# Side-chain replacements in a nanobody against a heavy-metal-associated domain-containing protein

An aspartate on a strand of the target lay against the backbone of the starting nanobody's CDR2 loop, hydrogen-bonded to a run of arginines. The target was a heavy-metal-associated domain-containing protein from Roseovarius sp. A-2, possibly only one domain of it. All structures and changes in binding described here were computed, and none was measured.

Target sequence: MGTTHLKIAIEGMTCASCVGRVESTLADVDGVRDVSVNLASESAQMDVAEGTDFTQIATALESIGYPLRSRTVKLTLTSMSCASCVSRVDRALGALPGVLDVNVNLASESATVTIADGVVTPQELLTAT

Starting nanobody: QVQLVESGGGLVRTGGSLRLSCAASGSILYESPVKWYRQAPGLQREWIATIYRRRPAVYASSVEGRFTGSRENEETVYLYLNNLEPEDTAVYYCEVYDVDTNRYYWGQGTQVTVSS

Co-folded model of the target and the binder:
């Protein structure tokens, strides 16, 4: 029960040899197991152990030429008053599966969060803060 | 209105170096990762690097160890191209996602030509 099931979209995966490279690469990431790649849907599914850093999954795929589809969401953060609040928000957002990058700005009371499409939603980001 | 400008390309010999820049006014480069792509004549556009805000930059294996990205300031990101080879000849583009319009933007590109 200490695992999370993820499904991620992998753009540009068009051939059977691509499937093998993606499967091997993901299987080598610490905390990732039960990898299944589907060429027709251009996606991969896997089980990820608690505490696994999602950015390691993203880095592994990027390094073999398959950057994840991503977008950046800007969140308005209320009740921020100090630097320790920045660190708390940074850690909370960064711990979510699907988060690729976080930048918290105390002066503008906002955070910009880069997320992998289809893994995490803007609502889940807000709940974590 | 988002305007990205790539610059720094040119003609160099094999083994040479160039510094490309990606520039935009405002906060767009500050708020989102900057991706670098290249496109050689007759080929599909190839991703080569992502320069994140906080996370370490990531590179395609074809350029790993030779290309290095860095952020100069809120309006400029650099890509250092070292040990260039003729196969690196391409137009280089930077791309960024704009949170205000929910769209990707990229510039007109900068030509890099590596002579043997």
């Amino acid at each position: 029960m200490g695992t999370t099931h993820l499904k991620i979209a992998i753009e540009g995966m068009t051939c059977a040899s691509c499937v093998g490279r993606v499967e091997s690469t993901l299987a080598d990431v610490d905390g990732v197991r039960d990898v299944s790649v589907n060429l027709a849907s251009e996606s991969a599914q896997m089980d990820v152990a608690e505490g696994t850093d999602f950015t390691q999954i993203a880095t592994a795929l990027e390094s073999i030429g398959y950057p994840l589809r991503s977008r950046t969401v800007k969140l308005t953060l209320t009740s921020m008053s100090c630097a320790s609040c920045v660190s708390r928000v940074d850690r909370a957002l960064g711990a979510l599966p699907g988060v690729l990058d976080v930048n918290v700005n105390l002066a503008s009371e906002s955070a910009t969060v880069t997320i992998a499409d289809g893994v995490v939603t803007p609502q889940e980001l807000l709940t974590a803060t | 209105q988002v305007q990205l400008v790539e610059s720094g390309g040119g003609l160099v010999r094999t083994g040479g170096s160039l510094r490309l820049s990606c520039a935009a006014s405002g906060s767009i480069l500050y708020e989102s990762p900057v991706k670098w792509y290249r496109q050689a004549p007759g080929l599909q556009r190839e991703w080569i690097a992502t320069i994140y805000r906080r996370r370490p930059a990531v590179y395609a294996s074809s350029v790993e160890g030779r290309f290095t990205g860095s952020r100069e300031n809120e309006e400029t990101v650099y890509l250092y191209l070292n040990n260039l080879e003729p196969e690196d000849t391409a137009v280089y583009y930077c791309e960024v996602y704009d949170v205000d319009t929910n769209r990707y933007y990229w510039g007109q590109g900068t030509q890099v030509t590596v002579s043997s």

Numbering runs sequentially along each chain and follows no antibody scheme. CDR2 met that aspartate, Asp101, along with target Glu62 and Asn103. CDR1 lay near target Thr72, Lys74 and Thr112, and CDR3 followed target Ser70 to Thr72. Each trial altered the best nanobody so far, called the parent sequence, and was compared with it.

## Trial 1: Pro33Ala

Pro33Ala, in CDR1, scored above the parent sequence and was kept. The proline had rested on target Thr114, whereas alanine only grazed Thr72 and Thr114. Binder Val58 also lost its contact with target Thr59. These losses did not explain the gain, although removing the proline ring may have relaxed the loop's backbone.

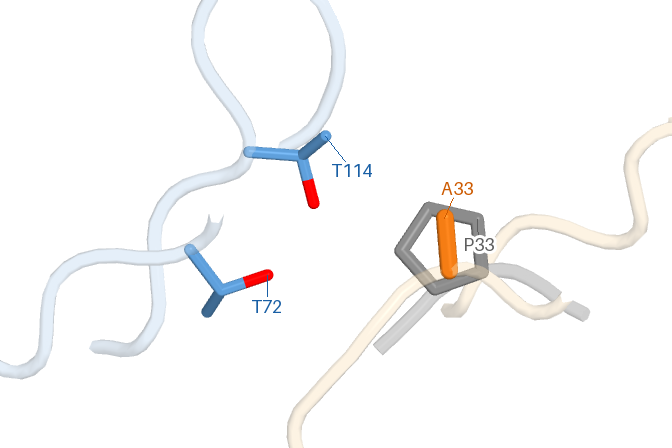
Pro33Ala is shown with the old side chain in gray, the new one in orange, and target Thr72 and Thr114 in blue. Here and below, any dashes link polar atoms that lie close in one sampled model; the text goes by what most predictions agree on, which may be fewer bonds.

## Trial 2: Glu31Asn/Arg55Leu/Tyr104Asn

Glu31Asn/Arg55Leu/Tyr104Asn ranked far lower and was discarded. In the parent sequence, Glu31 formed a salt bridge with target Lys74, Arg55 lay against target Thr55 and Asp101, and Tyr104 hydrogen-bonded to the backbone of target Ser70. The variant could not be placed reliably on the target, and no single replacement could be blamed.

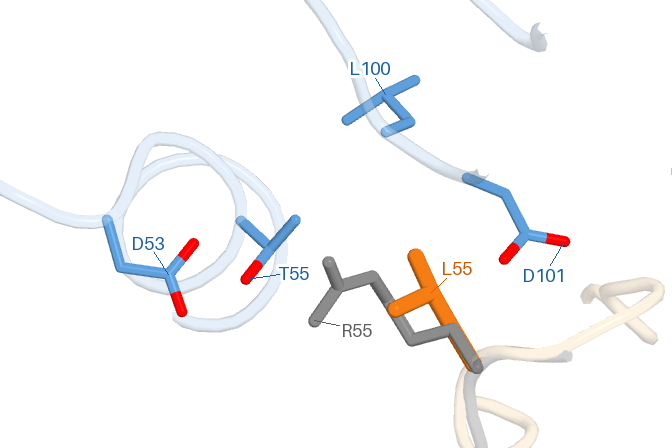
Arg55Leu is overlaid on the earlier pose, near target Thr55, Leu100 and Asp101.

## Trial 3: Arg53Lys/Arg55Ser/Tyr97Phe

Arg53Lys/Arg55Ser/Tyr97Phe was predicted to be strongly deleterious and was dropped. Both arginines had made backbone hydrogen bonds to target Asp101, and Tyr97 had covered target Arg71 and Thr72. Although lysine preserved a charge and phenylalanine a ring, no dependable model of the complex emerged, leaving the cause open.

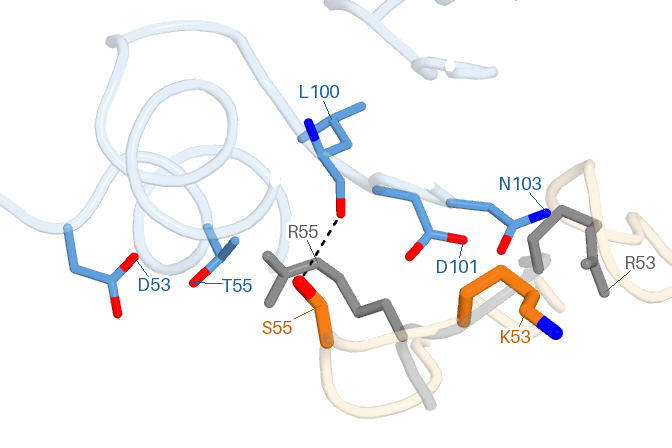
Arg55Ser and Arg53Lys appear with target Thr55, Asp101 and Asn103.

## Trial 4: Arg54Lys/Val99Ala

Arg54Lys/Val99Ala ranked higher, and both replacements entered the parent sequence. Lys54 retained the arginine's backbone hydrogen bond to target Asp101 and its contact with Asn103. Ala99 stayed against target Thr72 and also reached Lys74. The smaller side chain may have let CDR3 settle closer, but neither replacement was tested alone.

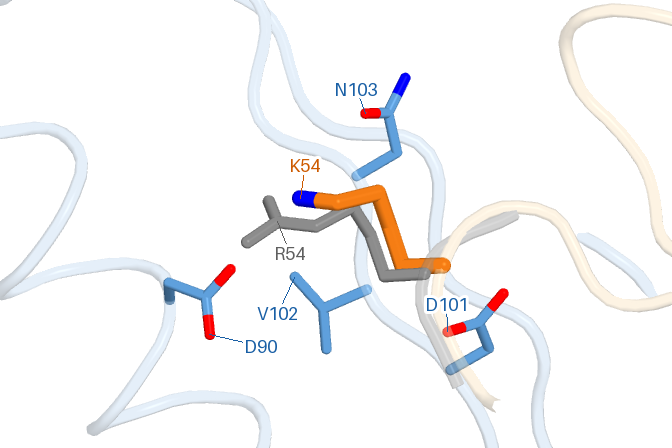
Arg54Lys is shown beside target Asp90, Asp101 and Asn103.

## Trial 5: Tyr104Trp

Tyr104Trp, in CDR3, scored far below the parent sequence and was rejected. Tyrosine had leaned on target Arg69 and hydrogen-bonded to the backbone of Ser70. With tryptophan, the nanobody's position became uncertain. An aromatic ring alone was apparently insufficient, perhaps because the indole is bulkier and lacks tyrosine's hydroxyl.

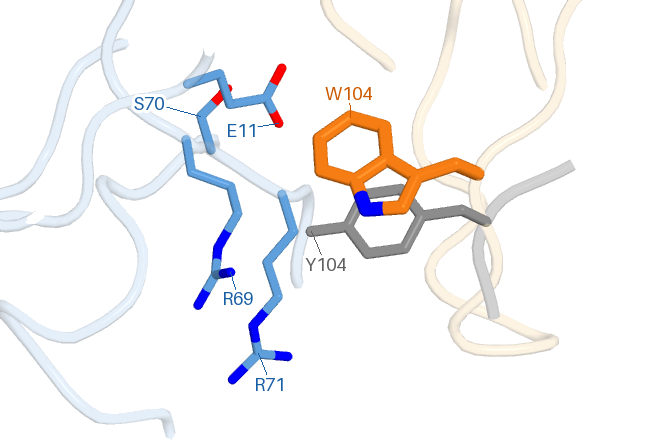
Tyr104Trp is drawn with target Arg69, Ser70 and Arg71.

## Trial 6: Lys54Tyr/Arg55Leu

With Lys54Tyr/Arg55Leu, the nanobody was expected to be a much weaker binder, so the parent sequence stood. Lys54 had touched target Asn103, while Arg55 had hydrogen-bonded to target Thr59 and paired with Glu62. The variant gave no reliable complex. Less polar side chains may have suited this polar, acidic patch poorly, which would also fit the earlier trial containing Arg55Leu.

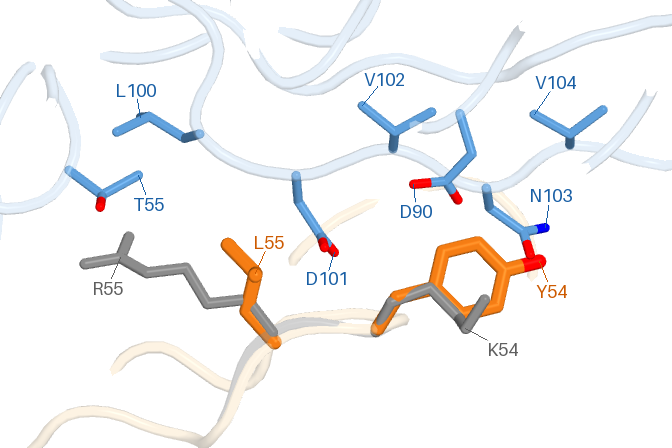
Arg55Leu and Lys54Tyr are superimposed on the earlier pose, near target Leu100, Asp101 and Asn103.

## Trial 7: Tyr30Ala/Tyr52Asn/Tyr104Phe

Tyr30Ala/Tyr52Asn/Tyr104Phe ranked far lower and was not kept. Tyr30 had only brushed target Asn103 and Asn105, but Tyr52 had hydrogen-bonded to target Glu62 and rested on Asp101. Phe104 lacked the hydroxyl that probably bonded to target Ser70. Any of these losses could have mattered, and the model was too uncertain to separate them.

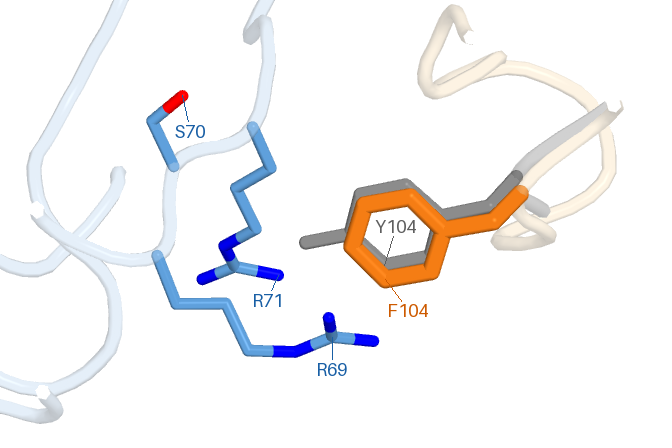
Tyr104Phe is laid onto the earlier pose beside target Arg69, Ser70 and Arg71.

## Trial 8: Tyr52Arg/Lys54Asn

For Tyr52Arg/Lys54Asn, the predicted effect was strongly deleterious, and the pair was set aside. Tyr52 had contacted target Glu62 and Asp101, and Lys54 target Asp101 and Asn103. Although arginine could in principle pair with those acids, the variant found no convincing position. Loss of the ring or of the lysine may have been responsible.

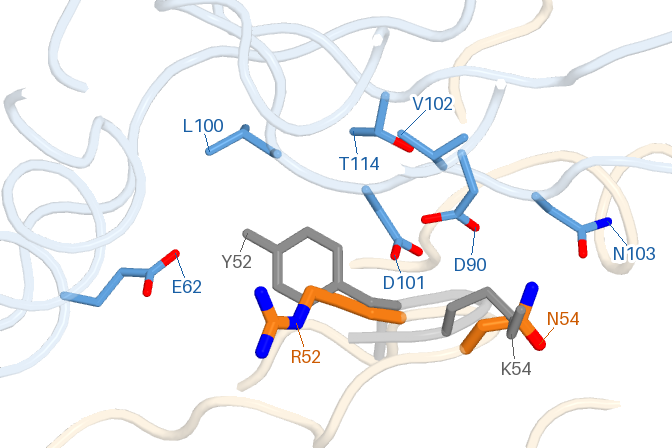
Lys54Asn and Tyr52Arg are overlaid on the earlier pose, with target Glu62, Asp101 and Asn103.

## Trial 9: Arg53Ser/Arg55Asn/Val58Lys

Arg53Ser/Arg55Asn/Val58Lys scored above the parent sequence and was carried forward. Ser53 hydrogen-bonded to target Asn103, which the arginine had only rested against. Asn55 gave up the bonds to target Thr59 and Glu62 but gained one to the backbone of Leu100. Both positions kept their backbone bonds to target Asp101, and Lys58, like valine, lay against target Glu62.

Elsewhere, binder Glu31 gained hydrogen bonds to target Asn105 and Thr112, and binder Tyr52 exchanged its bond to target Glu62 for contact with Leu100. Short polar side chains may have fitted the strand more closely, but the gain belonged to the three replacements together.

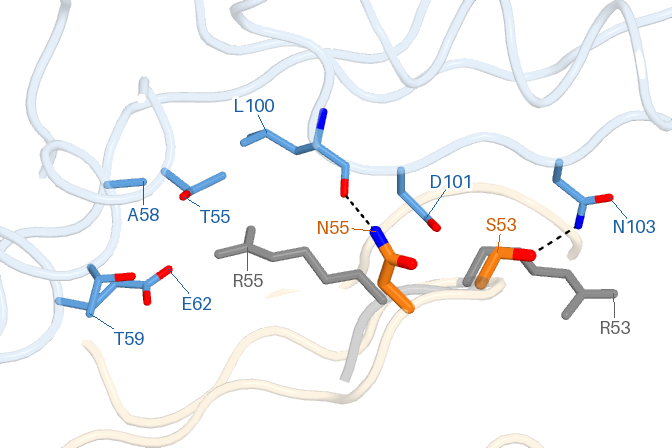
Arg55Asn and Arg53Ser are shown with target Glu62, Leu100, Asp101 and Asn103.

## Trial 10: Ser32Tyr/Asp100Asn

Ser32Tyr/Asp100Asn ranked far lower and was discarded. Tyr32 pressed on target Thr72 and Thr112, which serine had only skimmed. Unlike the aspartate, which had no lasting contact, Asn100 met target Val73 and bonded to the backbone of Lys74. However, binder Tyr97 traded its packing on target Thr72 for a backbone hydrogen bond, and binder Tyr104 lost target Arg69 and Ser70. The new contacts may have displaced more useful ones in CDR3.

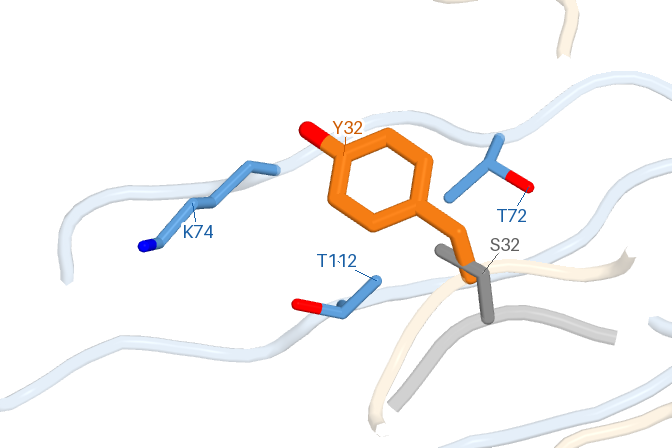
Ser32Tyr appears beside target Thr72, Lys74 and Thr112.

## Trial 11: Ser32Tyr

Alone, Ser32Tyr was predicted to be strongly deleterious and was rejected. Serine had sat lightly against target Thr72 and Thr112, whereas the tyrosine variant could not be positioned with confidence. This replacement was therefore sufficient for a large loss, probably because the ring did not fit without disturbing the surrounding interface.

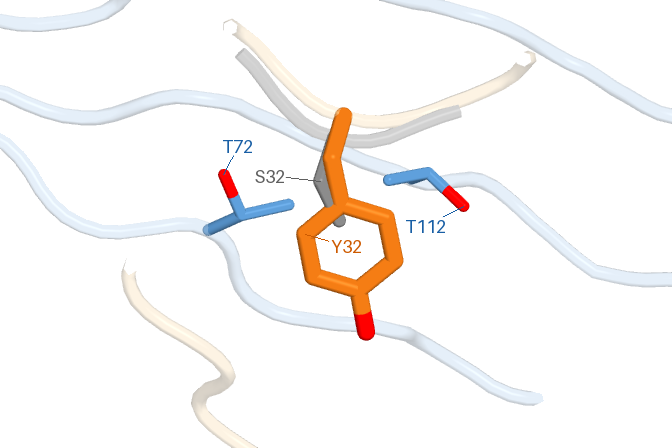
Ser32Tyr is drawn with target Thr72 and Thr112.

## Trial 12: Tyr97Ser/Asp100Asn/Tyr104Asn

Tyr97Ser/Asp100Asn/Tyr104Asn scored far below the parent sequence, which was retained. Ser97 still touched target Arg71 and Thr72 and added a bond to the Thr72 backbone, while Asn100 grazed target Lys74. Asn104 lost tyrosine's contact with target Arg69 and its bond to Ser70. The small polar residues seemingly could not replace the broad surfaces of the rings.

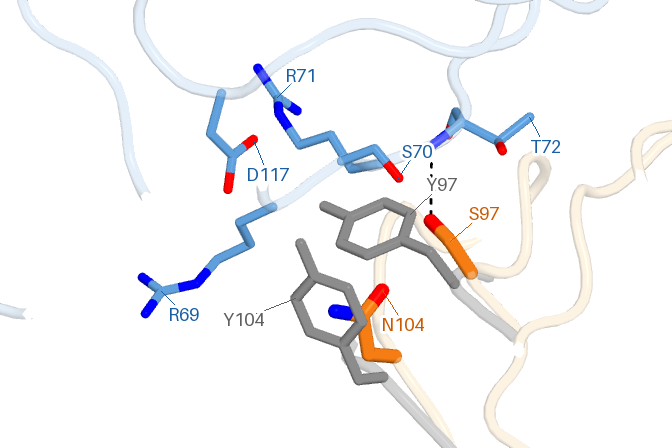
Tyr104Asn and Tyr97Ser are shown along target Arg69, Ser70, Arg71 and Thr72.

## Trial 13: Glu31Gln/Tyr97Leu/Ala99Thr

The Glu31Gln/Tyr97Leu/Ala99Thr variant was expected to be a much weaker binder and was dropped. Glu31 had bonded to target Asn105 and Thr112, while Tyr97 and Ala99 both met target Thr72. The replacements removed a charge and a ring and restored branching at position 99. Without a trustworthy model of the complex, their effects could not be told apart.

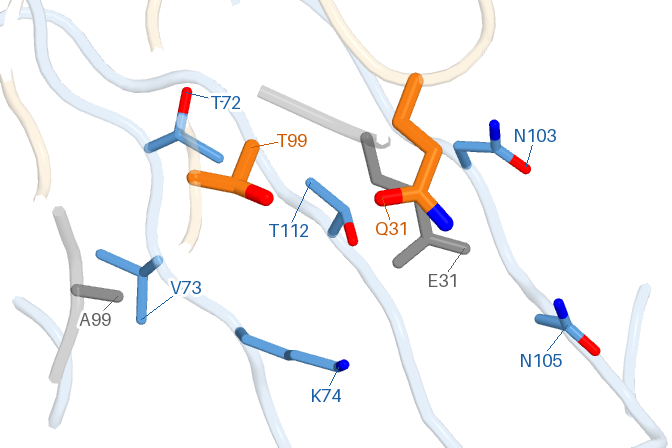
Glu31Gln and Ala99Thr appear with target Thr72, Lys74, Asn105 and Thr112.

## Trial 14: Tyr97Ser/Asp100Asn

Tyr97Ser/Asp100Asn ranked far lower and was not adopted. Ser97 kept target Arg71 but lost Thr72, and position 100 again had no stable partner. New hydrogen bonds from binder Asn102 to target Arg71 and from binder Tyr104 to target Asp117 did not compensate. Loss of the Tyr97 ring seemed the likelier cause, although Asp100Asn was not tested alone.

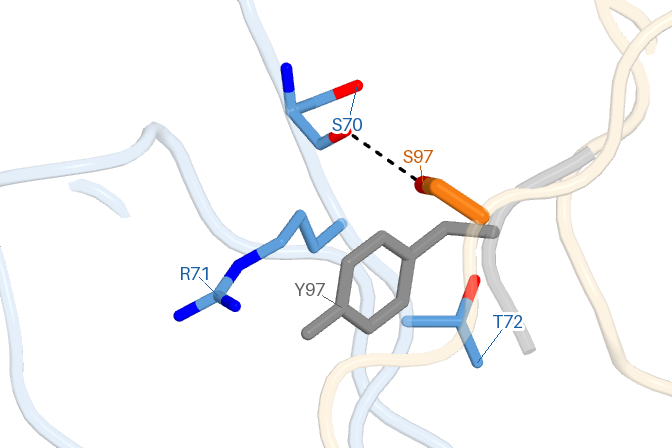
Tyr97Ser is shown beside target Ser70, Arg71 and Thr72.

## Trial 15: Ser32Tyr/Tyr52Leu/Ser53Asp

Ser32Tyr/Tyr52Leu/Ser53Asp scored far below the parent sequence and was discarded. Tyr52 had covered target Leu100 and Asp101, and Ser53 had bonded to target Asp101 and Asn103. No reliable complex was obtained. Asp53 may have been repelled by target Asp101, but Ser32Tyr, next to target Thr72 and Thr112, had already caused a large loss by itself.

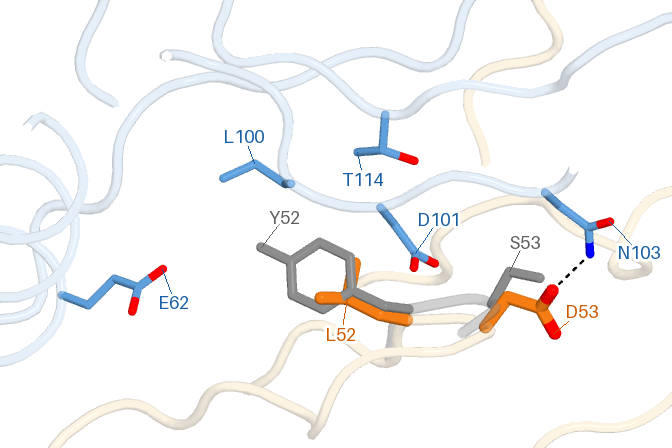
Tyr52Leu and Ser53Asp are drawn with target Leu100, Asp101 and Asn103.

## The resulting design and the target's preferences

The best design came from trial 9 and carried Pro33Ala/Arg53Ser/Arg54Lys/Arg55Asn/Val58Lys/Val99Ala. It ranked far higher than the starting nanobody, and its interface was predicted with moderate confidence.

Final nanobody: QVQLVESGGGLVRTGGSLRLSCAASGSILYESAVKWYRQAPGLQREWIATIYSKNPAKYASSVEGRFTGSRENEETVYLYLNNLEPEDTAVYYCEVYDADTNRYYWGQGTQVTVSS

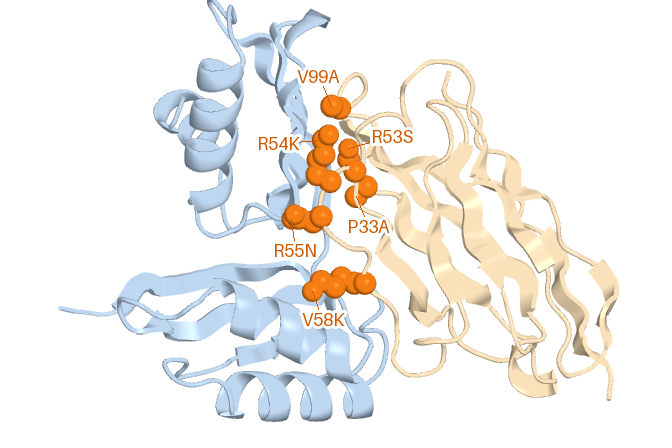
The final complex is shown with the target in pale blue, the nanobody in pale orange and the replaced side chains as orange spheres.

The predictions favored a binder whose CDR2 backbone bonded to target Asp101, with serine at 53 facing target Asn103, lysine at 54, asparagine at 55 reaching target Leu100, and lysine at 58 beside target Glu62. In CDR3, they favored tyrosines at 97 and 104 along target Arg69 to Thr72. Small side chains at binder positions 32, 33 and 99 suited the surface around target Thr72. Binder Glu31 and Tyr52 also carried contacts, and every variant that changed them ranked far lower, though always with other replacements present.

The clearest replacements to avoid were Ser32Tyr and Tyr104Trp, each predicted to be strongly deleterious alone. Combined replacements argued less directly against leucine at 55 and against removing the tyrosines at 52 and 97. Overall, the predictions favored polar side chains along the Asp101 strand, little bulk at 32, 33 and 99, and intact CDR3 tyrosine contacts.